Mutations in a nanobody designed against an antibiotic biosynthesis monooxygenase

Target, an antibiotic biosynthesis monooxygenase from Pseudonocardiaceae: MAVRMTLTMQVGTTDADEFITRCRPAADYAATVEGCLGQAITARDLADGVTEFVITSDWTDRESFHRFETSEEQDRVTAPLAALRRSARMELAEIGAQQ

Starting nanobody binder (VHH, numbered sequentially along the chain): QVQLVESGGGLVQAGGSLRLSCAASGSVFSNDMMGWYRQAPGKQRELVAAIVTPRLTVYADSVKGRFTLSRDNAKNTVYLQMNSLKPEDTAVYYCNVKAGGDYWGQGTQVTVSS

The predicted pose of the binder on its target:
């Protein structure tokens, strides 16, 4: 059963452009992994100088996502994002059940 | 050096469509980030859409589903198709390219009347 990962992250708005730049290696890597069906990213400015990014990726099954999530390369390409984000929340849902 | 030529702005009624173009010349590669920002009077410039990788585009939440960013790599040109336009989309739209430096177009006015 195909699944959608949704990752919601908040950063300071002055960091938003650099955050997008740092997303490139992670997006490139995810696109190479067997089972990745696509990715999307949206940005929303919130109050008090915060920008919220919502990143989704779709996978053929939970196992393909799990291989991606636990890979050393994923750890390496996402590490630079941690320095900029103030919060992060991840959700995983089967496609056809999401809202 | 990178030079940007923007076109396609204008006046349109709410619900209408416009297509913006930004042609880049100089040292721009297919994996360089290209996109659009906008600035309304009295507001800070904000992201509208940007091609992050050849396969991933970021959109402002306020325009997702209405605006589509695309790129013609042979012409180093990005297009912003703007559908279902609203008065709050009124702004000067700026093309941006990140190619060893940060390059901006001169801006093109989009005005959406109610």
């Amino acid at each position: 059963m195909a699944v959608r990962m949704t990752l919601t992250m908040q950063v300071g708005t002055t960091d938003a452009d650099e955050f997008i730049t740092r997303c490139r290696p992670a997006a490139d890597y995810a696109a190479t992994v067997e089972g990745c069906l696509g990715q999307a990213i949206t940005a929303r400015d919130l109050a008090d100088g915060v920008t919220e990014f919502v990143i989704t990726s779709d996978w053929t099954d939970r196992e393909s996502f799990h291989r991606f999530e636990t890979s050393e390369e994923q750890d390496r390409v996402t590490a630079p994002l941690a320095a900029l984000r103030r919060s992060a929340r991840m959700e995983l849902a089967e496609i056809g059940a999401q809202q | 050096q990178v030079q940007l030529v923007e076109s396609g702005g204008g006046l349109v009624q709410a619900g209408g469509s416009l297509r913006l173009s930004c042609a880049a010349s100089g040292s721009v590669f297919s994996n360089d980030m290209m996109g659009w920002y906008r600035q309304a009077p009295g507001k800070q410039r904000e992201l509208v859409a940007a091609i992050v990788t050849p396969r991933l585009t970021v959109y402002a939440d306020s325009v997702k589903g209405r605006f589509t960013l695309s790129r013609d790599n042979a012409k180093n040109t990005v297009y912003l198709q703007m559908n279902s336009l609203k008065p709050e989309d009124t702004a000067v739209y700026y093309c941006n390219v990140k190619a060893g430096g940060d390059y901006w177009g001169q801006g093109t006015q989009v005005t959406v009347s109610s």

All structures and mutation effects were computed predictions, and none was measured.

(1) For p.Met33Phe in CDR1, predicted binding fell sharply relative to the starting design, the initial parent. Binder Met33 had lain against target helix residues Ile20 and Arg24, and the candidate could not be placed reliably on the target. A rigid ring may have been unable to fit where flexible methionine did.

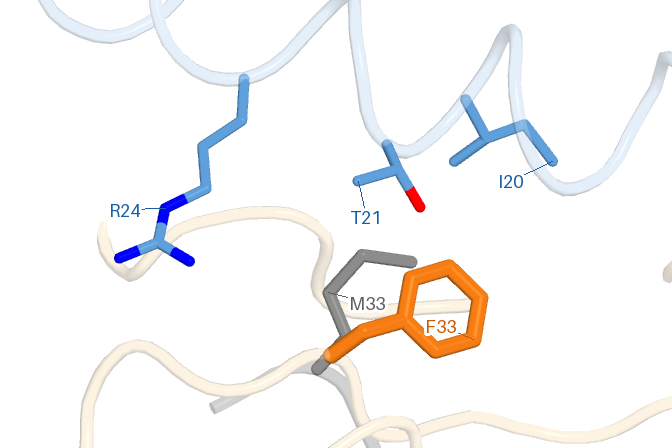
Site of p.Met33Phe with target Ile20, Thr21 and Arg24; in close-ups the old side chain is gray, the new one orange and target residues blue. In every panel, a dashed line is a polar contact in that particular model; the description keeps to bonds found in a majority of the models.

(2) What p.Leu56Val in CDR2 did to predicted binding was leave it about the same. Binder Leu56 had covered target strand residues Gln39, Ala40 and Ile41, and the shorter valine kept Gln39 and Ile41. The Ala40 contact therefore appeared dispensable. The parent was retained.

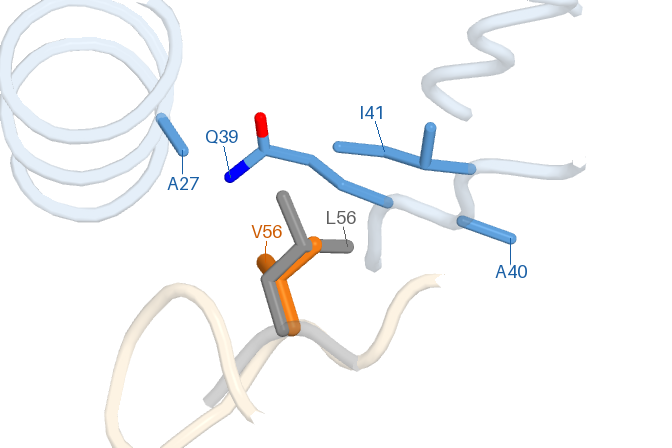
Site of p.Leu56Val with target Ala27, Gln39, Ala40 and Ile41.

(3) Introducing p.Leu56Val together with p.Tyr59Ile, both in CDR2, raised predicted binding, and this candidate became the parent. Binder Val56 traded target Ala40 for Ala27, while Ile59 preserved the backbone hydrogen bonds to target Ile41 and Ala43. Binder Thr57 gained a backbone bond to Ile41, and contact with target Thr42 passed from binder Val58 and Lys64 to Asp61. Since p.Leu56Val alone had been neutral, the gain probably depended on Ile59, whose β-branched side chain favors the extended backbone needed for strand pairing.

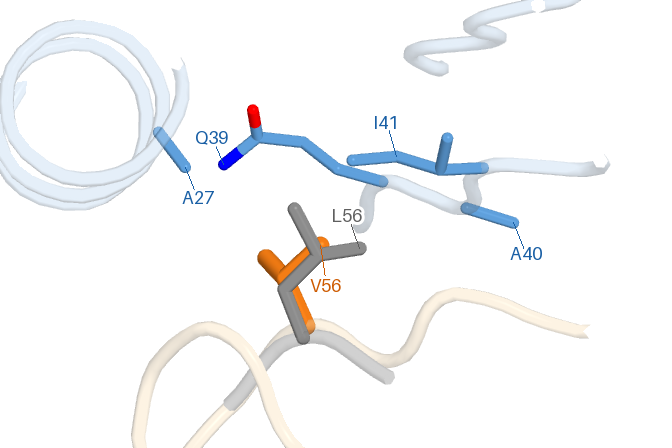
Site of p.Leu56Val in this candidate, with target Ala27, Gln39, Ala40 and Ile41.

(4) The result for p.Met33Gly with p.Ile59Leu was a large deterioration in predicted binding. Lacking a side chain, binder Gly33 made no stable contact in place of those with target Ile20 and Arg24. Leu59 kept its backbone bonds, but binder Thr57 lost its bond to target Ile41, and Val58 displaced Asp61 on target Thr42. New contacts of binder Val52 and Thr53 with target Cys23 and Ala27, respectively, did not compensate. Either mutation could have contributed.

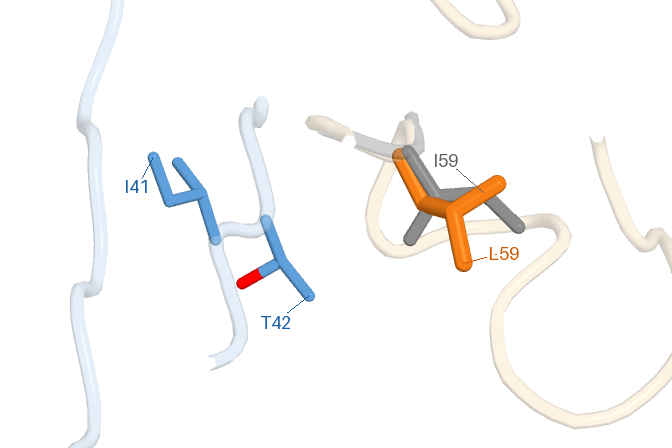
Site of p.Ile59Leu with target Ile41 and Thr42.

(5) With p.Thr53Pro in CDR2, predicted binding dropped steeply. Binder Thr53 had rested on target helix residues Arg24 and Asp28, whereas the candidate had no well-defined binding mode. Proline restricts the backbone and may have distorted the loop beside binder Val52, whose backbone was hydrogen-bonded to Arg24.

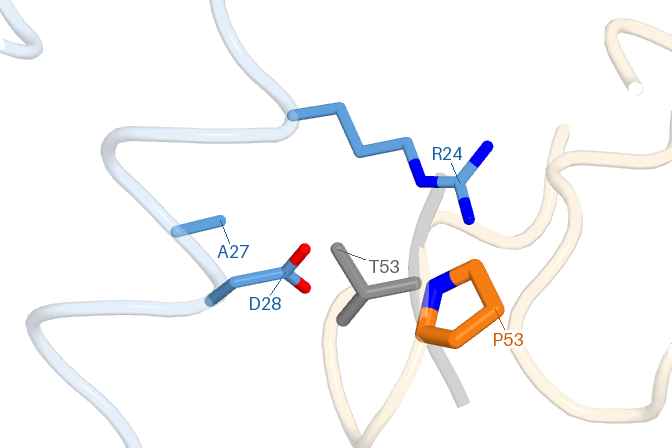
Site of p.Thr53Pro with target Arg24, Ala27 and Asp28.

(6) The effect of p.Val58Ser in CDR2 was to weaken predicted binding greatly. Binder Val58 had bridged target Ile20 on the helix and Ile41 on the strand, and no credible complex emerged with serine. A small polar side chain was probably poor cover for this hydrophobic patch.

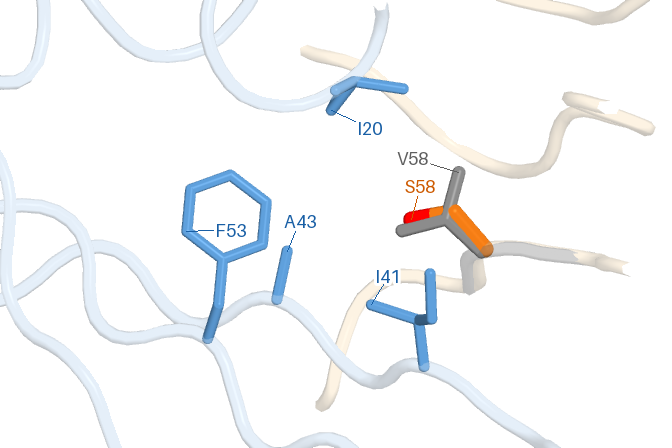
Site of p.Val58Ser, superposed on the parent's pose, with target Ile20, Ile41, Ala43 and Phe53.

(7) Introducing p.Ile59Thr increased predicted binding, making this candidate the parent. The backbone bonds to target Ile41 and Ala43 were unchanged. Elsewhere, binder Tyr37 settled against target Asp17 and binder Thr53 reached target Ala27, while binder Lys98 lost a salt bridge to Asp17. Threonine may have suited the position by combining β-branching with a smaller, more polar side chain, although its own contacts did not explain the gain.

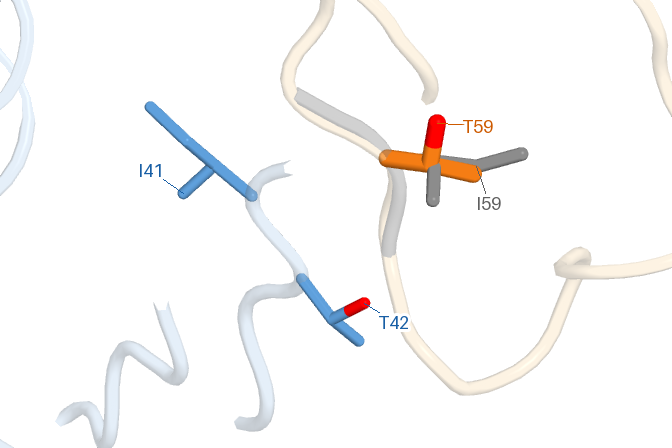
Site of p.Ile59Thr with target Ile41 and Thr42.

(8) For p.Asn31Lys in CDR1 combined with p.Val52Leu in CDR2, predicted binding deteriorated. Both original binder residues had hydrogen-bonded to target Arg24 through their backbones, and neither replacement did. Lys31 only grazed Arg24, while Leu52 spread over target Ile20, Cys23 and Arg24. Binder Thr53 left Arg24, Tyr37 lost its packing on target Asp17, and Lys64 replaced Asp61 on target Thr42. Either a positive charge near the arginine or extra bulk against the helix could have loosened the fit.

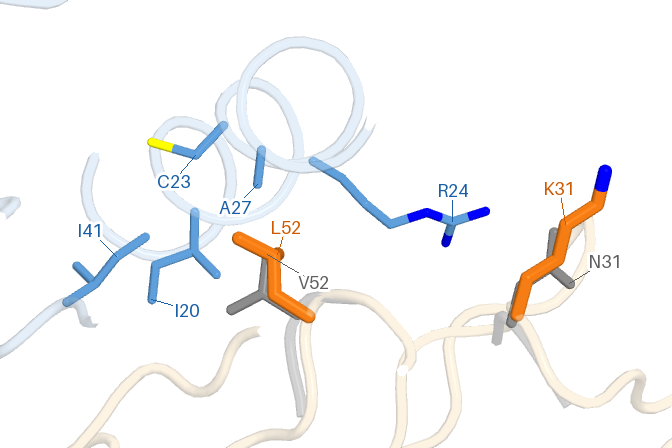
Sites of p.Val52Leu and p.Asn31Lys with target Ile20, Cys23, Arg24, Ala27 and Ile41.

(9) With p.Thr53Val, predicted binding went up, and the mutation was carried into the parent. Binder Val53 remained on target Arg24 and Asp28 but no longer touched Ala27. Valine has nearly the shape of threonine, with a methyl in place of the hydroxyl, and may have better matched the aliphatic portions of these charged side chains.

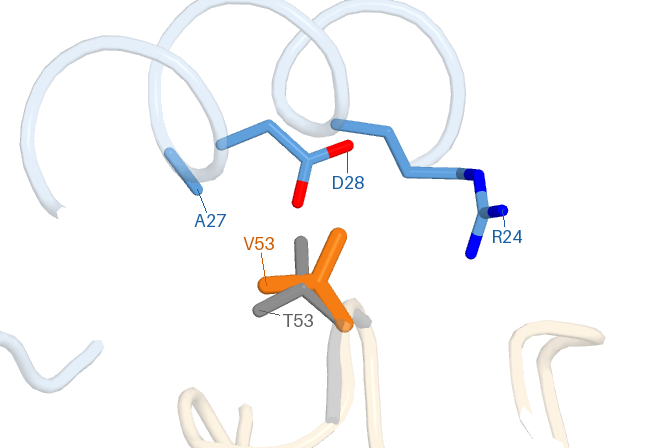
Site of p.Thr53Val with target Arg24, Ala27 and Asp28.

(10) What p.Arg55Lys and p.Val56Ala in CDR2 jointly did to predicted binding was weaken it. Binder residue 55 stayed peripheral, with arginine brushing target Gln39 and lysine brushing Ala31 and Gln39. Binder Ala56 retained Gln39 but lost target Ala27 and Ile41. Reduced hydrophobic cover was the likelier cause, although the mutations were not separated.

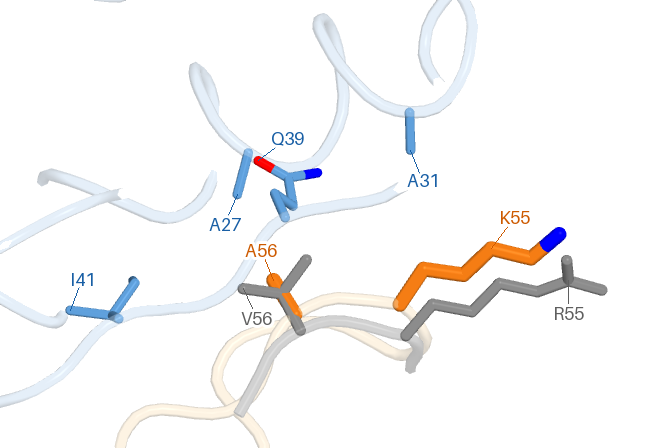
Sites of p.Val56Ala and p.Arg55Lys with target Ala27, Ala31, Gln39 and Ile41.

(11) Introducing p.Asn31Asp and p.Val53Tyr lowered predicted binding severely. In the parent, binder Asn31 had bonded to target Arg24 and Val53 had lain on Arg24 and Asp28, but the candidate's position was uncertain. Tyrosine may have crowded the helix, and any attraction between aspartate and Arg24 did not rescue the pair.

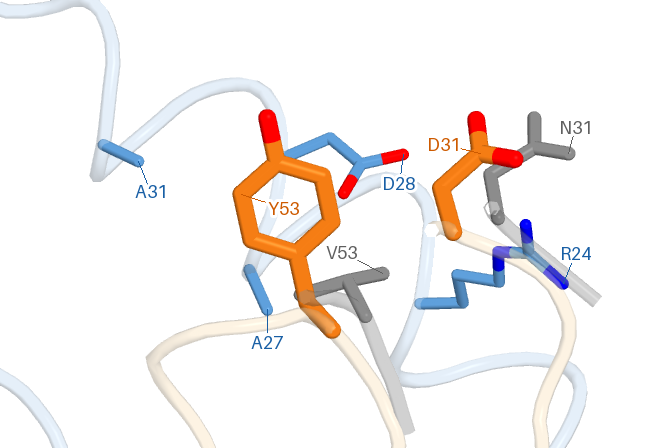
Sites of p.Val53Tyr and p.Asn31Asp with target Arg24, Ala27, Asp28 and Ala31.

(12) The outcome for p.Val52Gln was a large loss of predicted binding. Binder Val52 had packed against target Ile20 and Arg24 while bonding to Arg24 through its backbone, and no dependable arrangement was found with glutamine. Together with candidate 8, this suggested a preference for a compact nonpolar residue.

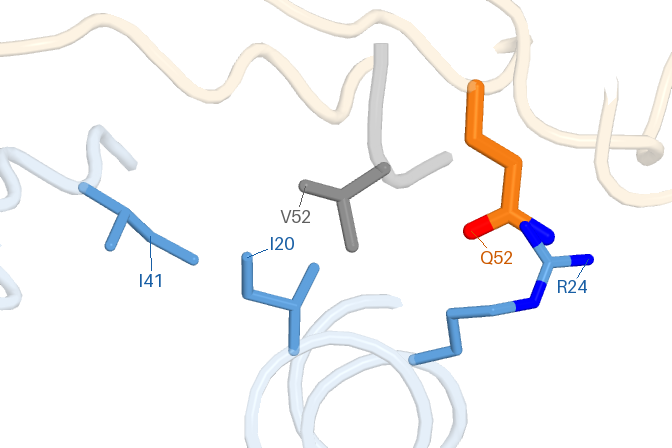
Site of p.Val52Gln, superposed on the parent's pose, with target Ile20, Arg24 and Ile41.

(13) For p.Val56His, predicted binding went far down. Binder Val56 had nestled among target Ala27, Gln39 and Ile41, whereas the candidate did not settle into a clear complex. A flat, polar imidazole probably matched this largely nonpolar site less well than valine or leucine.

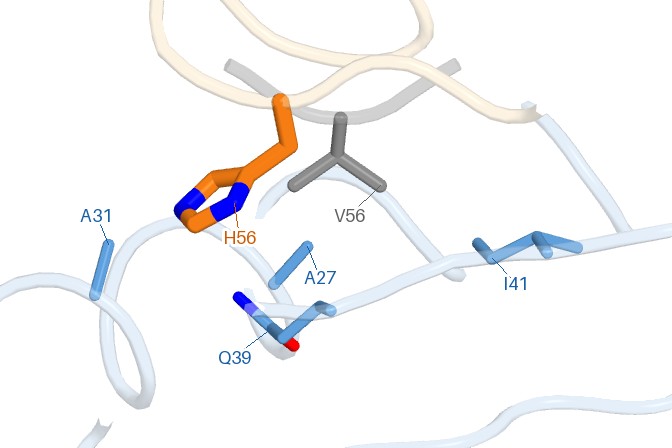
Site of p.Val56His with target Ala27, Ala31, Gln39 and Ile41.

(14) The effect of p.Asn31Trp with p.Asp32Asn, both in CDR1, was to weaken predicted binding greatly. Binder Asn31 had supplied a backbone bond to target Arg24, which binder Asp32 had only skimmed, and the candidate's contacts could not be assigned. The bulky indole, the loss of negative charge near the arginine, or both may have been responsible.

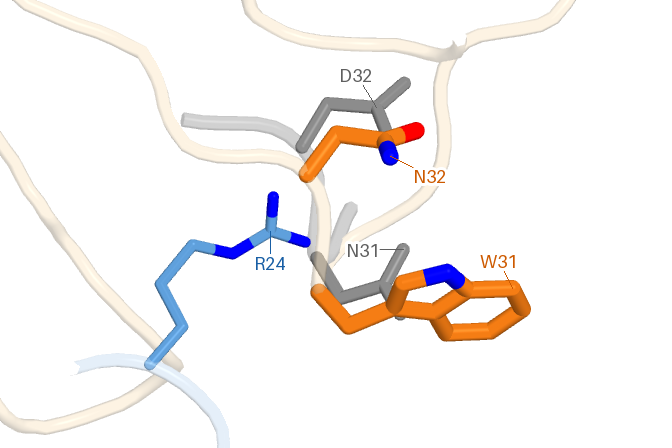
Sites of p.Asn31Trp and p.Asp32Asn with target Arg24.

(15) Introducing p.Thr59Tyr, which restored the starting residue, lowered predicted binding. Both binder residues made the same backbone bonds to target Ile41 and Ala43, so the contacts offered no explanation. The result agreed with candidates 3 and 7 in suggesting an indirect benefit from a smaller, β-branched side chain.

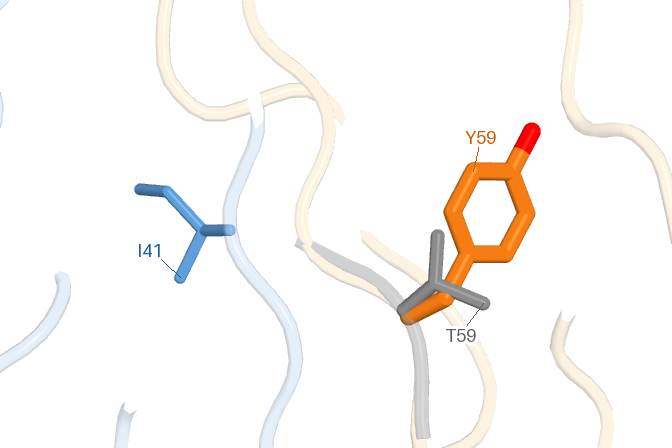
Site of p.Thr59Tyr with target Ile41.

(16) For p.Met33Ser, predicted binding deteriorated greatly. Binder Ser33 lost target Ile20 and scarcely reached Arg24, both of which methionine had covered. Taken with the phenylalanine and glycine candidates, this implied a need for both hydrophobic reach and flexibility.

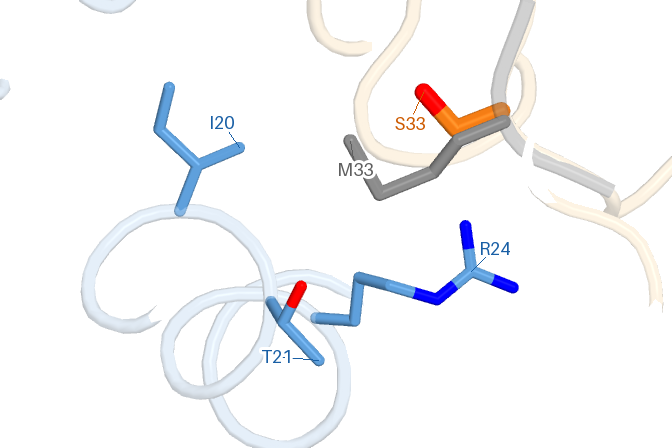
Site of p.Met33Ser with target Ile20, Thr21 and Arg24.

(17) With p.Val56Ile, predicted binding fell sharply. The contacts of binder Val56 with target Ala27, Gln39 and Ile41 gave way to an unresolved binding mode. Size alone was an unlikely cause, since leucine had matched valine in the starting background. Isoleucine's shape may have mattered, but the contacts left this unexplained.

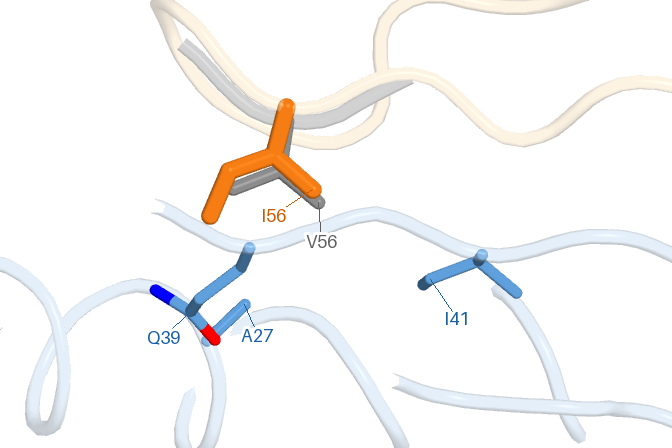
Site of p.Val56Ile with target Ala27, Gln39 and Ile41.

(18) What p.Asn31Ser and p.Thr59Asp together did to predicted binding was weaken it severely. Binder Asn31 had formed a backbone bond to target Arg24, and Thr59 had paired with target Ile41 and Ala43, but the candidate could not be positioned with any certainty. Aspartate is poorly suited to strands and may have disturbed the pairing, although Ser31 could also have contributed.

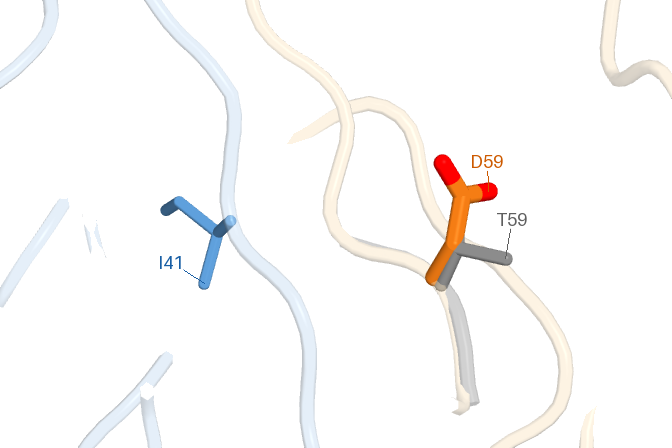
Site of p.Thr59Asp with target Ile41.

The best design overall was candidate 9, carrying p.Thr53Val, p.Leu56Val and p.Tyr59Thr. It had a confidently modelled interface and far better predicted binding than the starting design.

Final sequence: QVQLVESGGGLVQAGGSLRLSCAASGSVFSNDMMGWYRQAPGKQRELVAAIVVPRVTVTADSVKGRFTLSRDNAKNTVYLQMNSLKPEDTAVYYCNVKAGGDYWGQGTQVTVSS

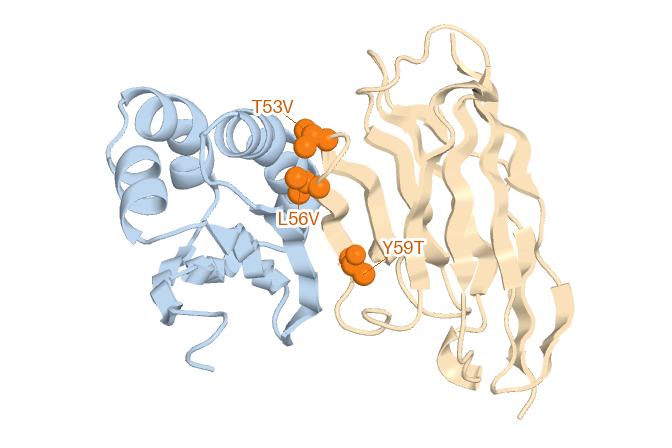
The final complex, with the target pale blue, the binder pale orange and side chains that differ from the start as orange spheres.

Along the target strand, the predictions favored backbone pairing, with binder Thr57, Thr59 and Asp61 hydrogen-bonded to target Ile41 and Ala43. Binder position 59 did best with threonine, ahead of isoleucine and tyrosine. Binder Tyr37 also hydrogen-bonded to target Asp17, and binder Glu46 remained near the like-charged target Asp45, but neither binder residue was mutated.

Across the helix and its junction with the strand, the predictions favored closely fitted aliphatic side chains. Binder Met33 and Val52 covered target Ile20 and Arg24, Val53 lay on Arg24 and Asp28, Val56 met Ala27, Gln39 and Ile41, and Val58 bridged Ile20 and Ile41. Backbone bonds from binder Asn31 and Val52 further secured Arg24. Every candidate that replaced Asn31 fared worse, though each carried a second mutation.

The predictions thus argued against rings at binder positions 33, 53 and 56, small or polar replacements at 33, 52 and 58, and even isoleucine at 56. They favored keeping the backbone bonds intact, with a flexible methionine and compact valines covering the target around Ile20, Arg24 and Ile41.